The target is the TonB protein from Alteromonadales, or possibly one domain of it, and the binder is an 81-residue minibinder. All binding outcomes below, like the structures behind them, come from computation rather than measurement.

Target sequence: MRRILFLTSALALSACNSTSVVQDSGIQPIDFVGDKNALEKMWIVSKNDYPIYPTDAARRGISGCVDFSFVIDSEGKAQNIQVIKAIPDSTFISSATKSLKKFRWQPTKSNDERQPAITTLQLDFSTTPVMKVAECIAGDA

Starting binder: QEEEEEEVPPMPYAFPRGEKKNKPLRILKSMLKNAGIYSKKELRKQKKVLLEYLKLAKKEVKEDDKENQKELKELKKAVNQ

Backbone model:
Amino acid sequence: MRRILFLTSALALSACNSTSVVQDSGIQPIDFVGDKNALEKMWIVSKNDYPIYPTDAARRGISGCVDFSFVIDSEGKAQNIQVIKAIPDSTFISSATKSLKKFRWQPTKSNDERQPAITTLQLDFSTTPVMKVAECIAGDA
Amino acid sequence: QEEEEEEVPPMPYAFPRGEKKNKPLRILKSMLKNAGIYSKKELRKQKKVLLEYLKLAKKEVKEDDKENQKELKELKKAVNQ
Repeated sequence: MRRILFLTSALALSACNSTSVVQDSGIQPIDFVGDKNALEKMWIVSKNDYPIYPTDAARRGISGCVDFSFVIDSEGKAQNIQVIKAIPDSTFISSATKSLKKFRWQPTKSNDERQPAITTLQLDFSTTPVMKVAECIAGDA
Repeated sequence: QEEEEEEVPPMPYAFPRGEKKNKPLRILKSMLKNAGIYSKKELRKQKKVLLEYLKLAKKEVKEDDKENQKELKELKKAVNQ
């Protein structure tokens, strides 16, 4: 009747099973999420881009942000871009995504092998001198 | 105080989080990149804000920072048009 799936115990190891390593060139990317200092020892932003503010949001005074998870590939381009936070709703996602795709990284001397890296980047959109949207500030702890 | 019910908000800006230096310069650059969403009449209302960020940027950009001094000079020209 009730089948107890006792996926039990051994499971502490199984949590490693969840996944999803996102691949871009067949090389496993190193995860630098939450460790920007370590990332900067391997990859330096060589070209950034300032997003275009969506016109309706600008005229209505709407501020927000989009935070991405992505892979810096061996060519220094963003791949496998995933939105991990978007405030408010989808308002800024398209513009932020287009901007992130224009970013370029160069490897440091410690990274001659051009090791792919998983990282995050938040793009802020503001109509006030200081960002006031709490959900966009809180990630900056 | 409320003489402008339909007041034009300060010009919007957008840039990546985590850049720590020269925030006024980066705000000014982004505002000017997005200035095309406004008419010339609306831009005149915003000019005080642009000039304020230009002043703050001039104060913060170090004299030996040749790249940002060059950009500051070009943005100064854009603001004064």

The site includes a target strand running from L121 to T128, a loop from N48 to Y53, and a helix bearing T55, A58 and R59. The starting binder pairs its own strand, around residues 12 to 16, with the target strand and lays its first helix along the loop. All mutations are in the binder.

How does P16I compare with the starting design?

Result: Predicted affinity is about the same, and the mutation is not kept. Proline in the binder strand rests against the target's Y50, F103 and L123. Isoleucine keeps these hydrophobic partners and adds N48 and L121, but binder F15 and K29 lose touch with Y50, so gains and losses may cancel.

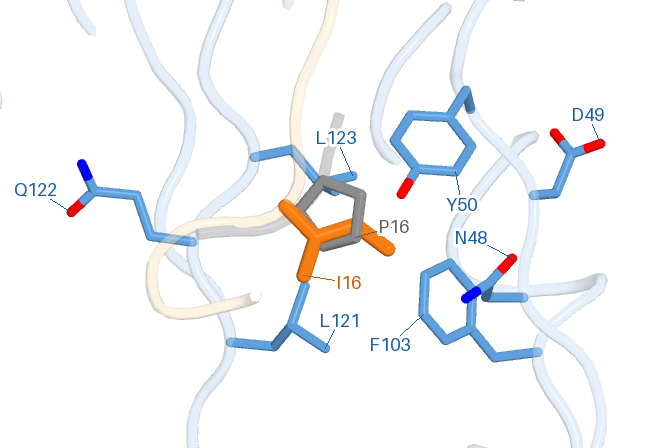
P16I near target Y50, F103 and L123, with the old side chain gray, the new one orange and target residues blue. Throughout, dashed lines are the polar contacts of just the one model drawn; some don't hold up in repeat predictions, and the text doesn't count them.

What does A14M+I37T+Y38F do?

Result: The calculation strongly disfavors it, and it is dropped. No reliable bound structure emerges. Beforehand, binder A14 sits against target P51 and F125, while I37 and Y38 lie by target R59. Methionine may be too large for the alanine's place, but the three effects cannot be separated.

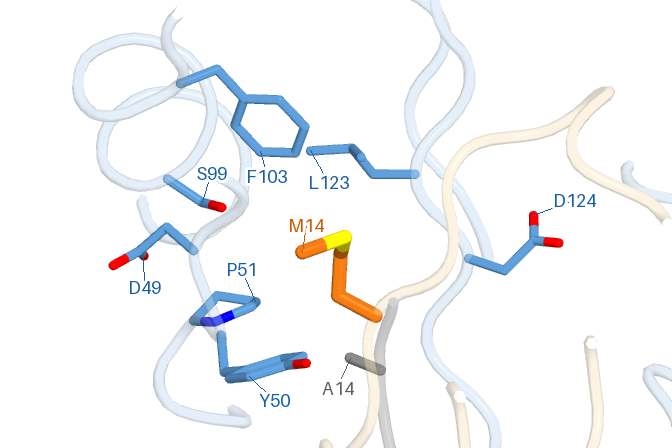
A14M with target Y50, P51, F103 and L123.

What about P10M+F15Y+Y53F?

Result: The calculation shows no real preference, so the starting design stays. Tyrosine at binder position 15 preserves both the packing against target Y50 and the backbone hydrogen bond to D124. Binder residues 10 and 53 only graze the target beforehand and have no consistent contact afterward.

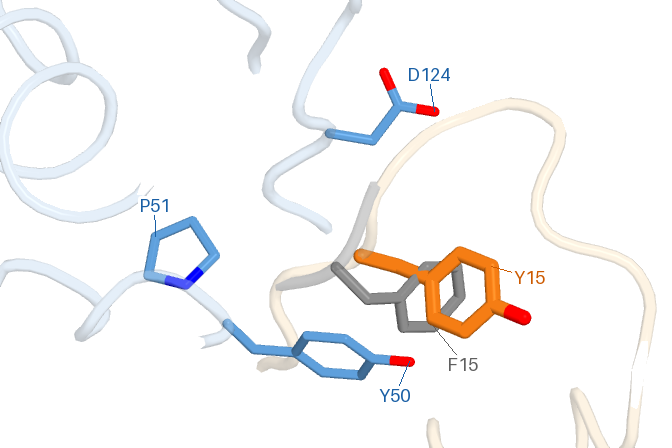
F15Y with target Y50, P51 and D124.

How does P12S+A14E+P16V fare?

Result: It is expected to reduce affinity sharply and is discarded. All three mutations lie in the binder strand, and the variant has no dependable pose. The original residues meet target Y53, A58, P51, F125 and F103, among others. Putting a charged glutamate against P51 and F125 is a plausible cause, though it is not tested alone.

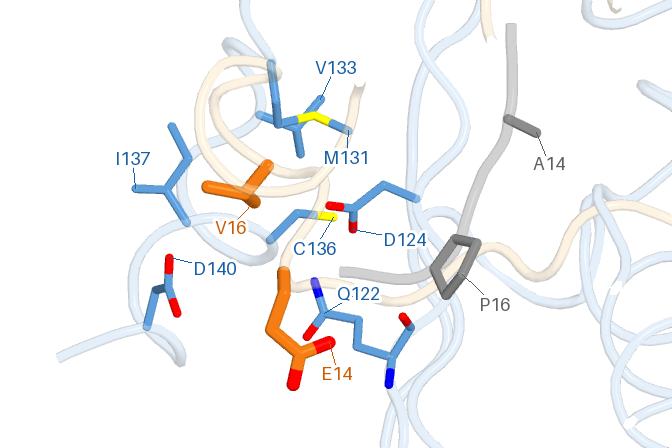
P16V and A14E, with the variant laid onto the earlier design's pose, and target residues including Q122, D124 and C136.

What is the effect of F15I alone?

Result: The calculation favors it, and it becomes the best design so far. Like phenylalanine, isoleucine lies against target Y50 and hydrogen-bonds through its backbone to D124. No new contact explains the gain. Side chains branched at the beta carbon suit strands, so isoleucine may steady the pairing.

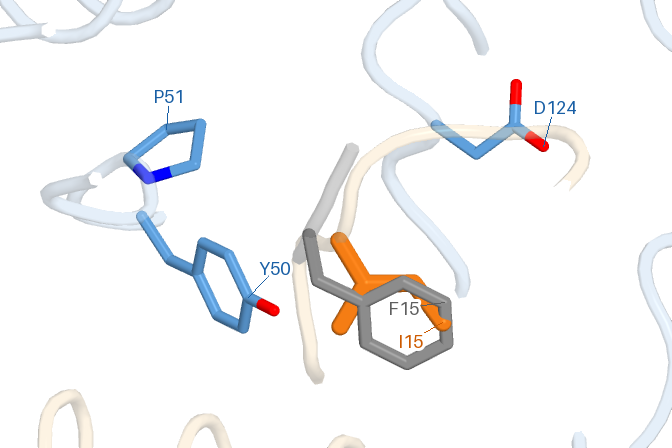
F15I beside target Y50, P51 and D124.

With I15 in place, what does E19Q+I37M do?

Result: The pair is expected to enhance affinity, and both mutations are carried forward. In the binder's loop, E19 only brushes target Y50, whereas Q19 hydrogen-bonds to N48. In its first helix, M37 keeps isoleucine's contact with target T55 and the backbone hydrogen bond to R59, and also reaches A58. Removing a negative charge near target D49 could help, as could methionine's longer reach. Binder M11 also gains a hydrogen bond to target T128, while Y13 loses its bonds to T128 and P129.

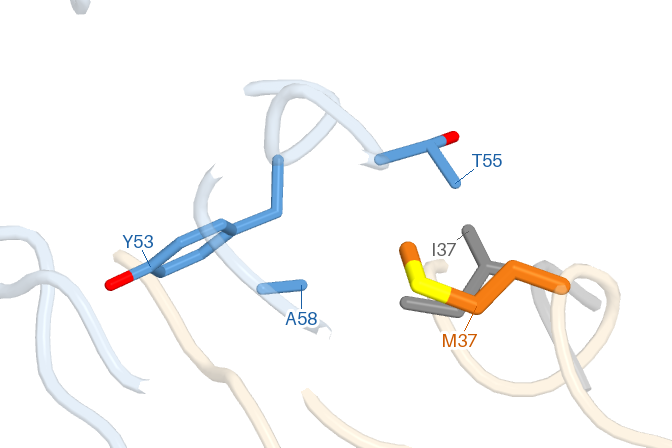
I37M with target Y53, T55 and A58.

How does P24A+K29R compare with this design?

Result: Expected affinity is essentially unchanged, and the pair is not adopted. Both positions are in the binder's first helix. Residue 24 has no lasting target contact in either form, and arginine at 29 leans on target Y50 as lysine does, exchanging one long, positive side chain for another.

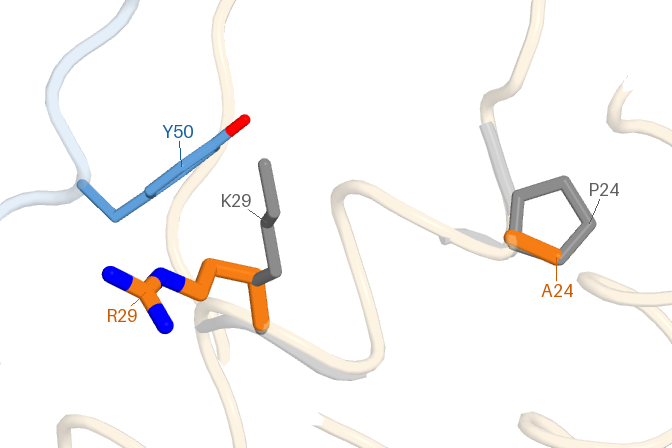
K29R and P24A, with target Y50.

And K29R+N34Q?

Result: The calculation neither favors nor disfavors it, and the best design so far stands. Binder residue 29 again stays against target Y50. Glutamine at 34 reproduces asparagine's hydrogen bonds to the backbone of target P51 and Y53, and its packing with I52 and Y53. Either amide seems able to serve here.

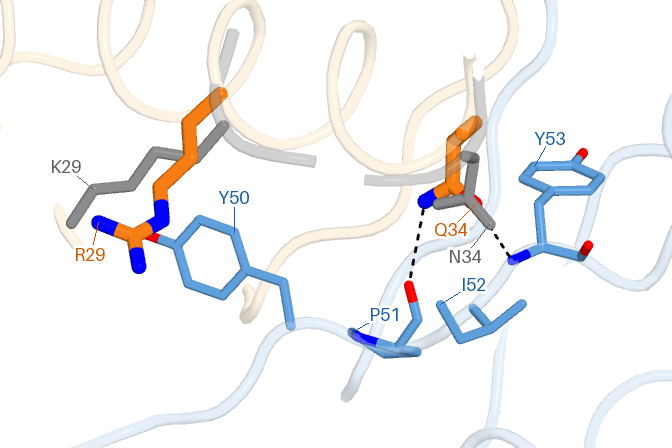
N34Q and K29R with target Y50, P51, I52 and Y53.

What follows from Y38F+K47R+L56K?

Result: This variant is favored by the calculation, and all three mutations are kept. Binder residue 38, in a loop, goes from resting on target R59 to scarcely meeting it. Residues 47 and 56, in the second helix, have no regular target contact before or after. Binder V49 newly touches target T128, which may reflect a shift of that helix, but the contacts do not reveal which mutation helps.

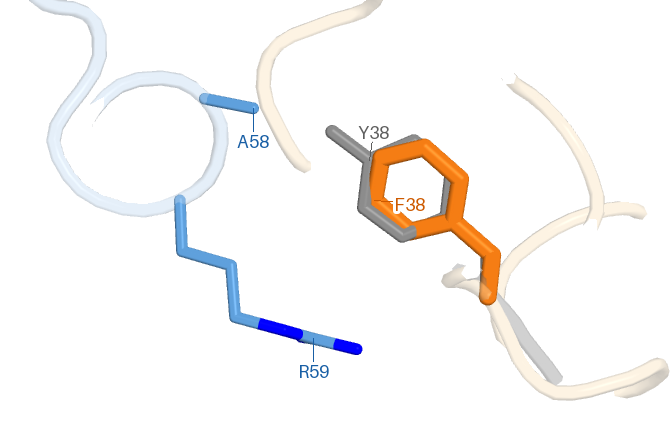
Y38F beside target A58 and R59.

What does P24A do by itself on this new background?

Result: It is expected to enhance affinity and joins the best design so far. Neither residue holds a contact with the target, so the benefit is probably indirect, perhaps because alanine suits the binder's first helix better than proline. The earlier pairing with K29R shows no gain, so any benefit may depend on the rest of the sequence.

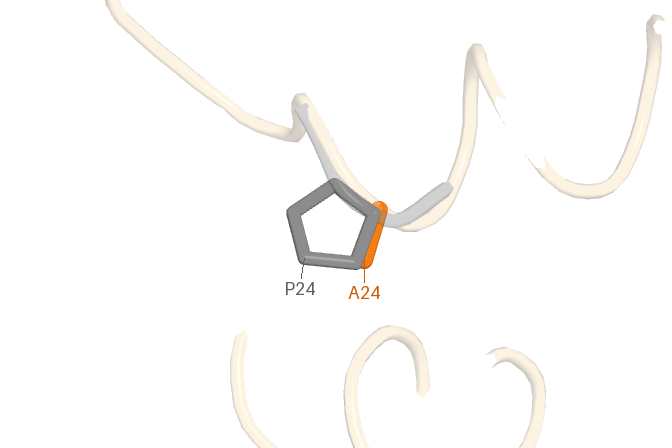
P24A, with no target residue close enough to be drawn.

How does P12S fare alone?

Result: The calculation disfavors it, and proline stays. Binder P12 nestles against target Y53 and A58, while serine retains only Y53. Neighboring P10 and M11 also lose packing against target G61 and T128, although P9 and Y13 gain contacts. The rigid, nonpolar ring probably fills this spot better than a small polar side chain.

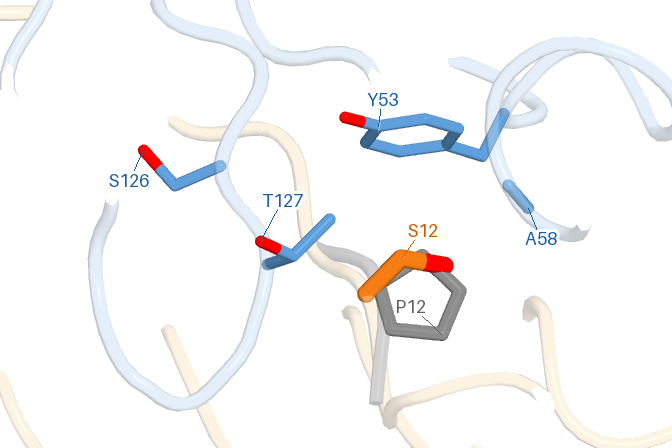
P12S with target Y53, A58, S126 and T127.

What happens with R26F?

Result: A reduction in affinity is expected, so it is not kept. Arginine in the binder's first helix lies against target Y50, and phenylalanine touches both Y50 and N48. However, binder Q19 loses its hydrogen bond to N48 and I15 loses its contact with Y50. The ring may disturb these neighbors, and it also removes a positive charge near target D49.

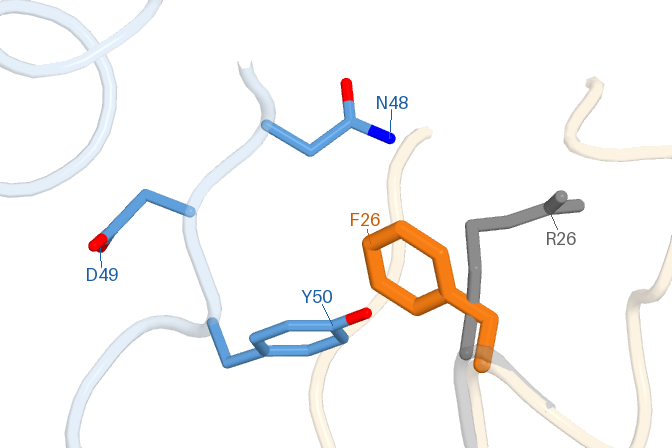
R26F with target N48, D49 and Y50.

What about A14D+K20L+N34W?

Result: This combination is heavily disfavored by the calculation and is set aside. It yields no trustworthy complex. Aspartate brings a charge to the position facing target P51 and F125, and bulky tryptophan replaces an amide that bonds to the backbone of target P51 and Y53. Either could be costly. Binder K20, in a loop, has only a glancing contact with target N37 to lose.

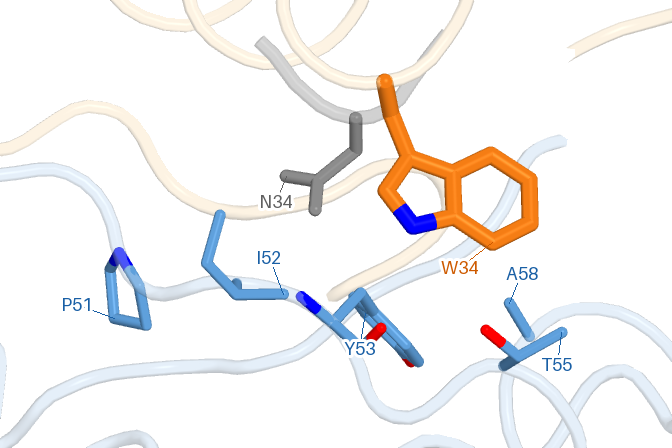
N34W, with the variant laid onto the earlier design's pose, and target P51, I52, Y53, T55 and A58.

What is the effect of A14L?

Result: A large reduction in affinity is expected, and alanine is retained. Alanine fits against target P51 and F125, whereas leucine meets Y50, L123 and F125 and loses P51. Binder I15 also leaves target Y50, and N34 loses its hydrogen bond to the P51 backbone. Leucine is nonpolar, so size is the likely problem, with the larger side chain nudging the target loop away. Crowding would also fit the earlier variants carrying methionine, glutamate or aspartate here.

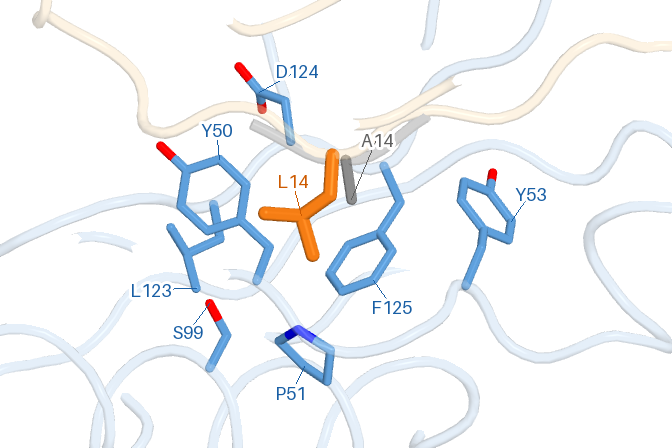
A14L among target Y50, P51, Y53, L123 and F125.

How does I15N compare?

Result: It is disfavored by the calculation, and isoleucine stays. Asparagine keeps the backbone hydrogen bond to target D124 but no longer packs against Y50. A short polar side chain probably offers that aromatic ring too little, and asparagine is also less suited to a strand.

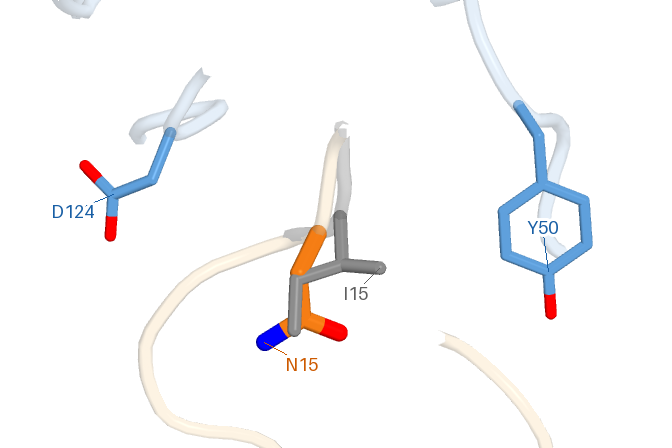
I15N with target Y50 and D124.

What does I15K+K29R+F38Y do?

Result: The variant is expected to reduce affinity greatly, and none of it is kept. Binder K15 still meets target Y50 and D124, and Y38 lies against R59 as F38 does, but R29 hardly reaches Y50. Binder Q19 loses its bond to target N48, and N34 loses its hold on P51 and I52. A charge at position 15 may unsettle the contacts along the target loop, though no single mutation can be blamed.

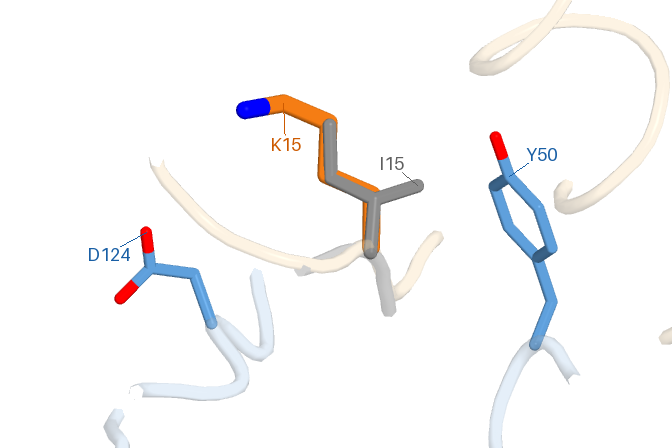
I15K with target Y50 and D124.

The best design overall carries F15I+E19Q+P24A+I37M+Y38F+K47R+L56K. The calculation strongly favors it over the start and predicts its interface with confidence.

Final binder: QEEEEEEVPPMPYAIPRGQKKNKALRILKSMLKNAGMFSKKELRKQRKVLLEYLKKAKKEVKEDDKENQKELKELKKAVNQ

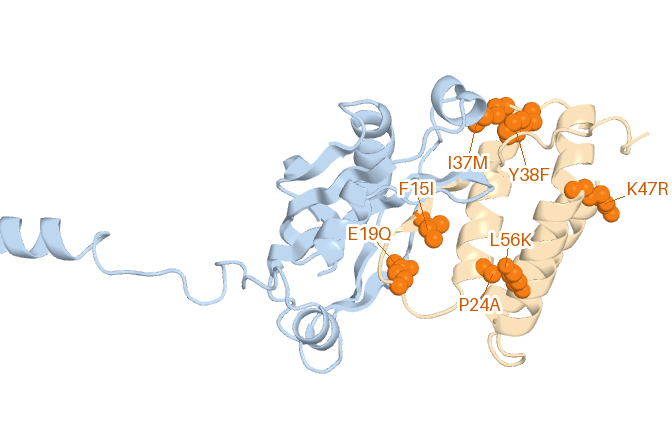
The whole final complex, with the target pale blue, the binder pale orange and side chains that differ from the start as orange spheres.

For this target, the predictions favor a binder whose residues 11, 13, 15 and 17 pair through their backbones with target T128, S126, D124 and Q122. Along that strand they favor proline at 12 against target Y53 and A58, a small alanine at 14 against P51 and F125, and a hydrophobic, beta-branched isoleucine at 15 against Y50. Position 16 accepts proline or isoleucine against target F103 and L123.

Around the target loop, the favored design uses Q19 to bond to N48, long positive side chains at 26, 29 and 33 against Y50, and an amide at 34 to bond to the backbone. Binder M37 covers target T55 and A58, while R17, K33 and E42 form salt bridges with target D124, D49 and R59, although those three bridging residues are never varied. Away from the interface, alanine at 24 can help. The predictions argue against enlarging residue 14, against serine at 12, asparagine at 15 or phenylalanine at 26, and, less conclusively, against charges at 14 or 15.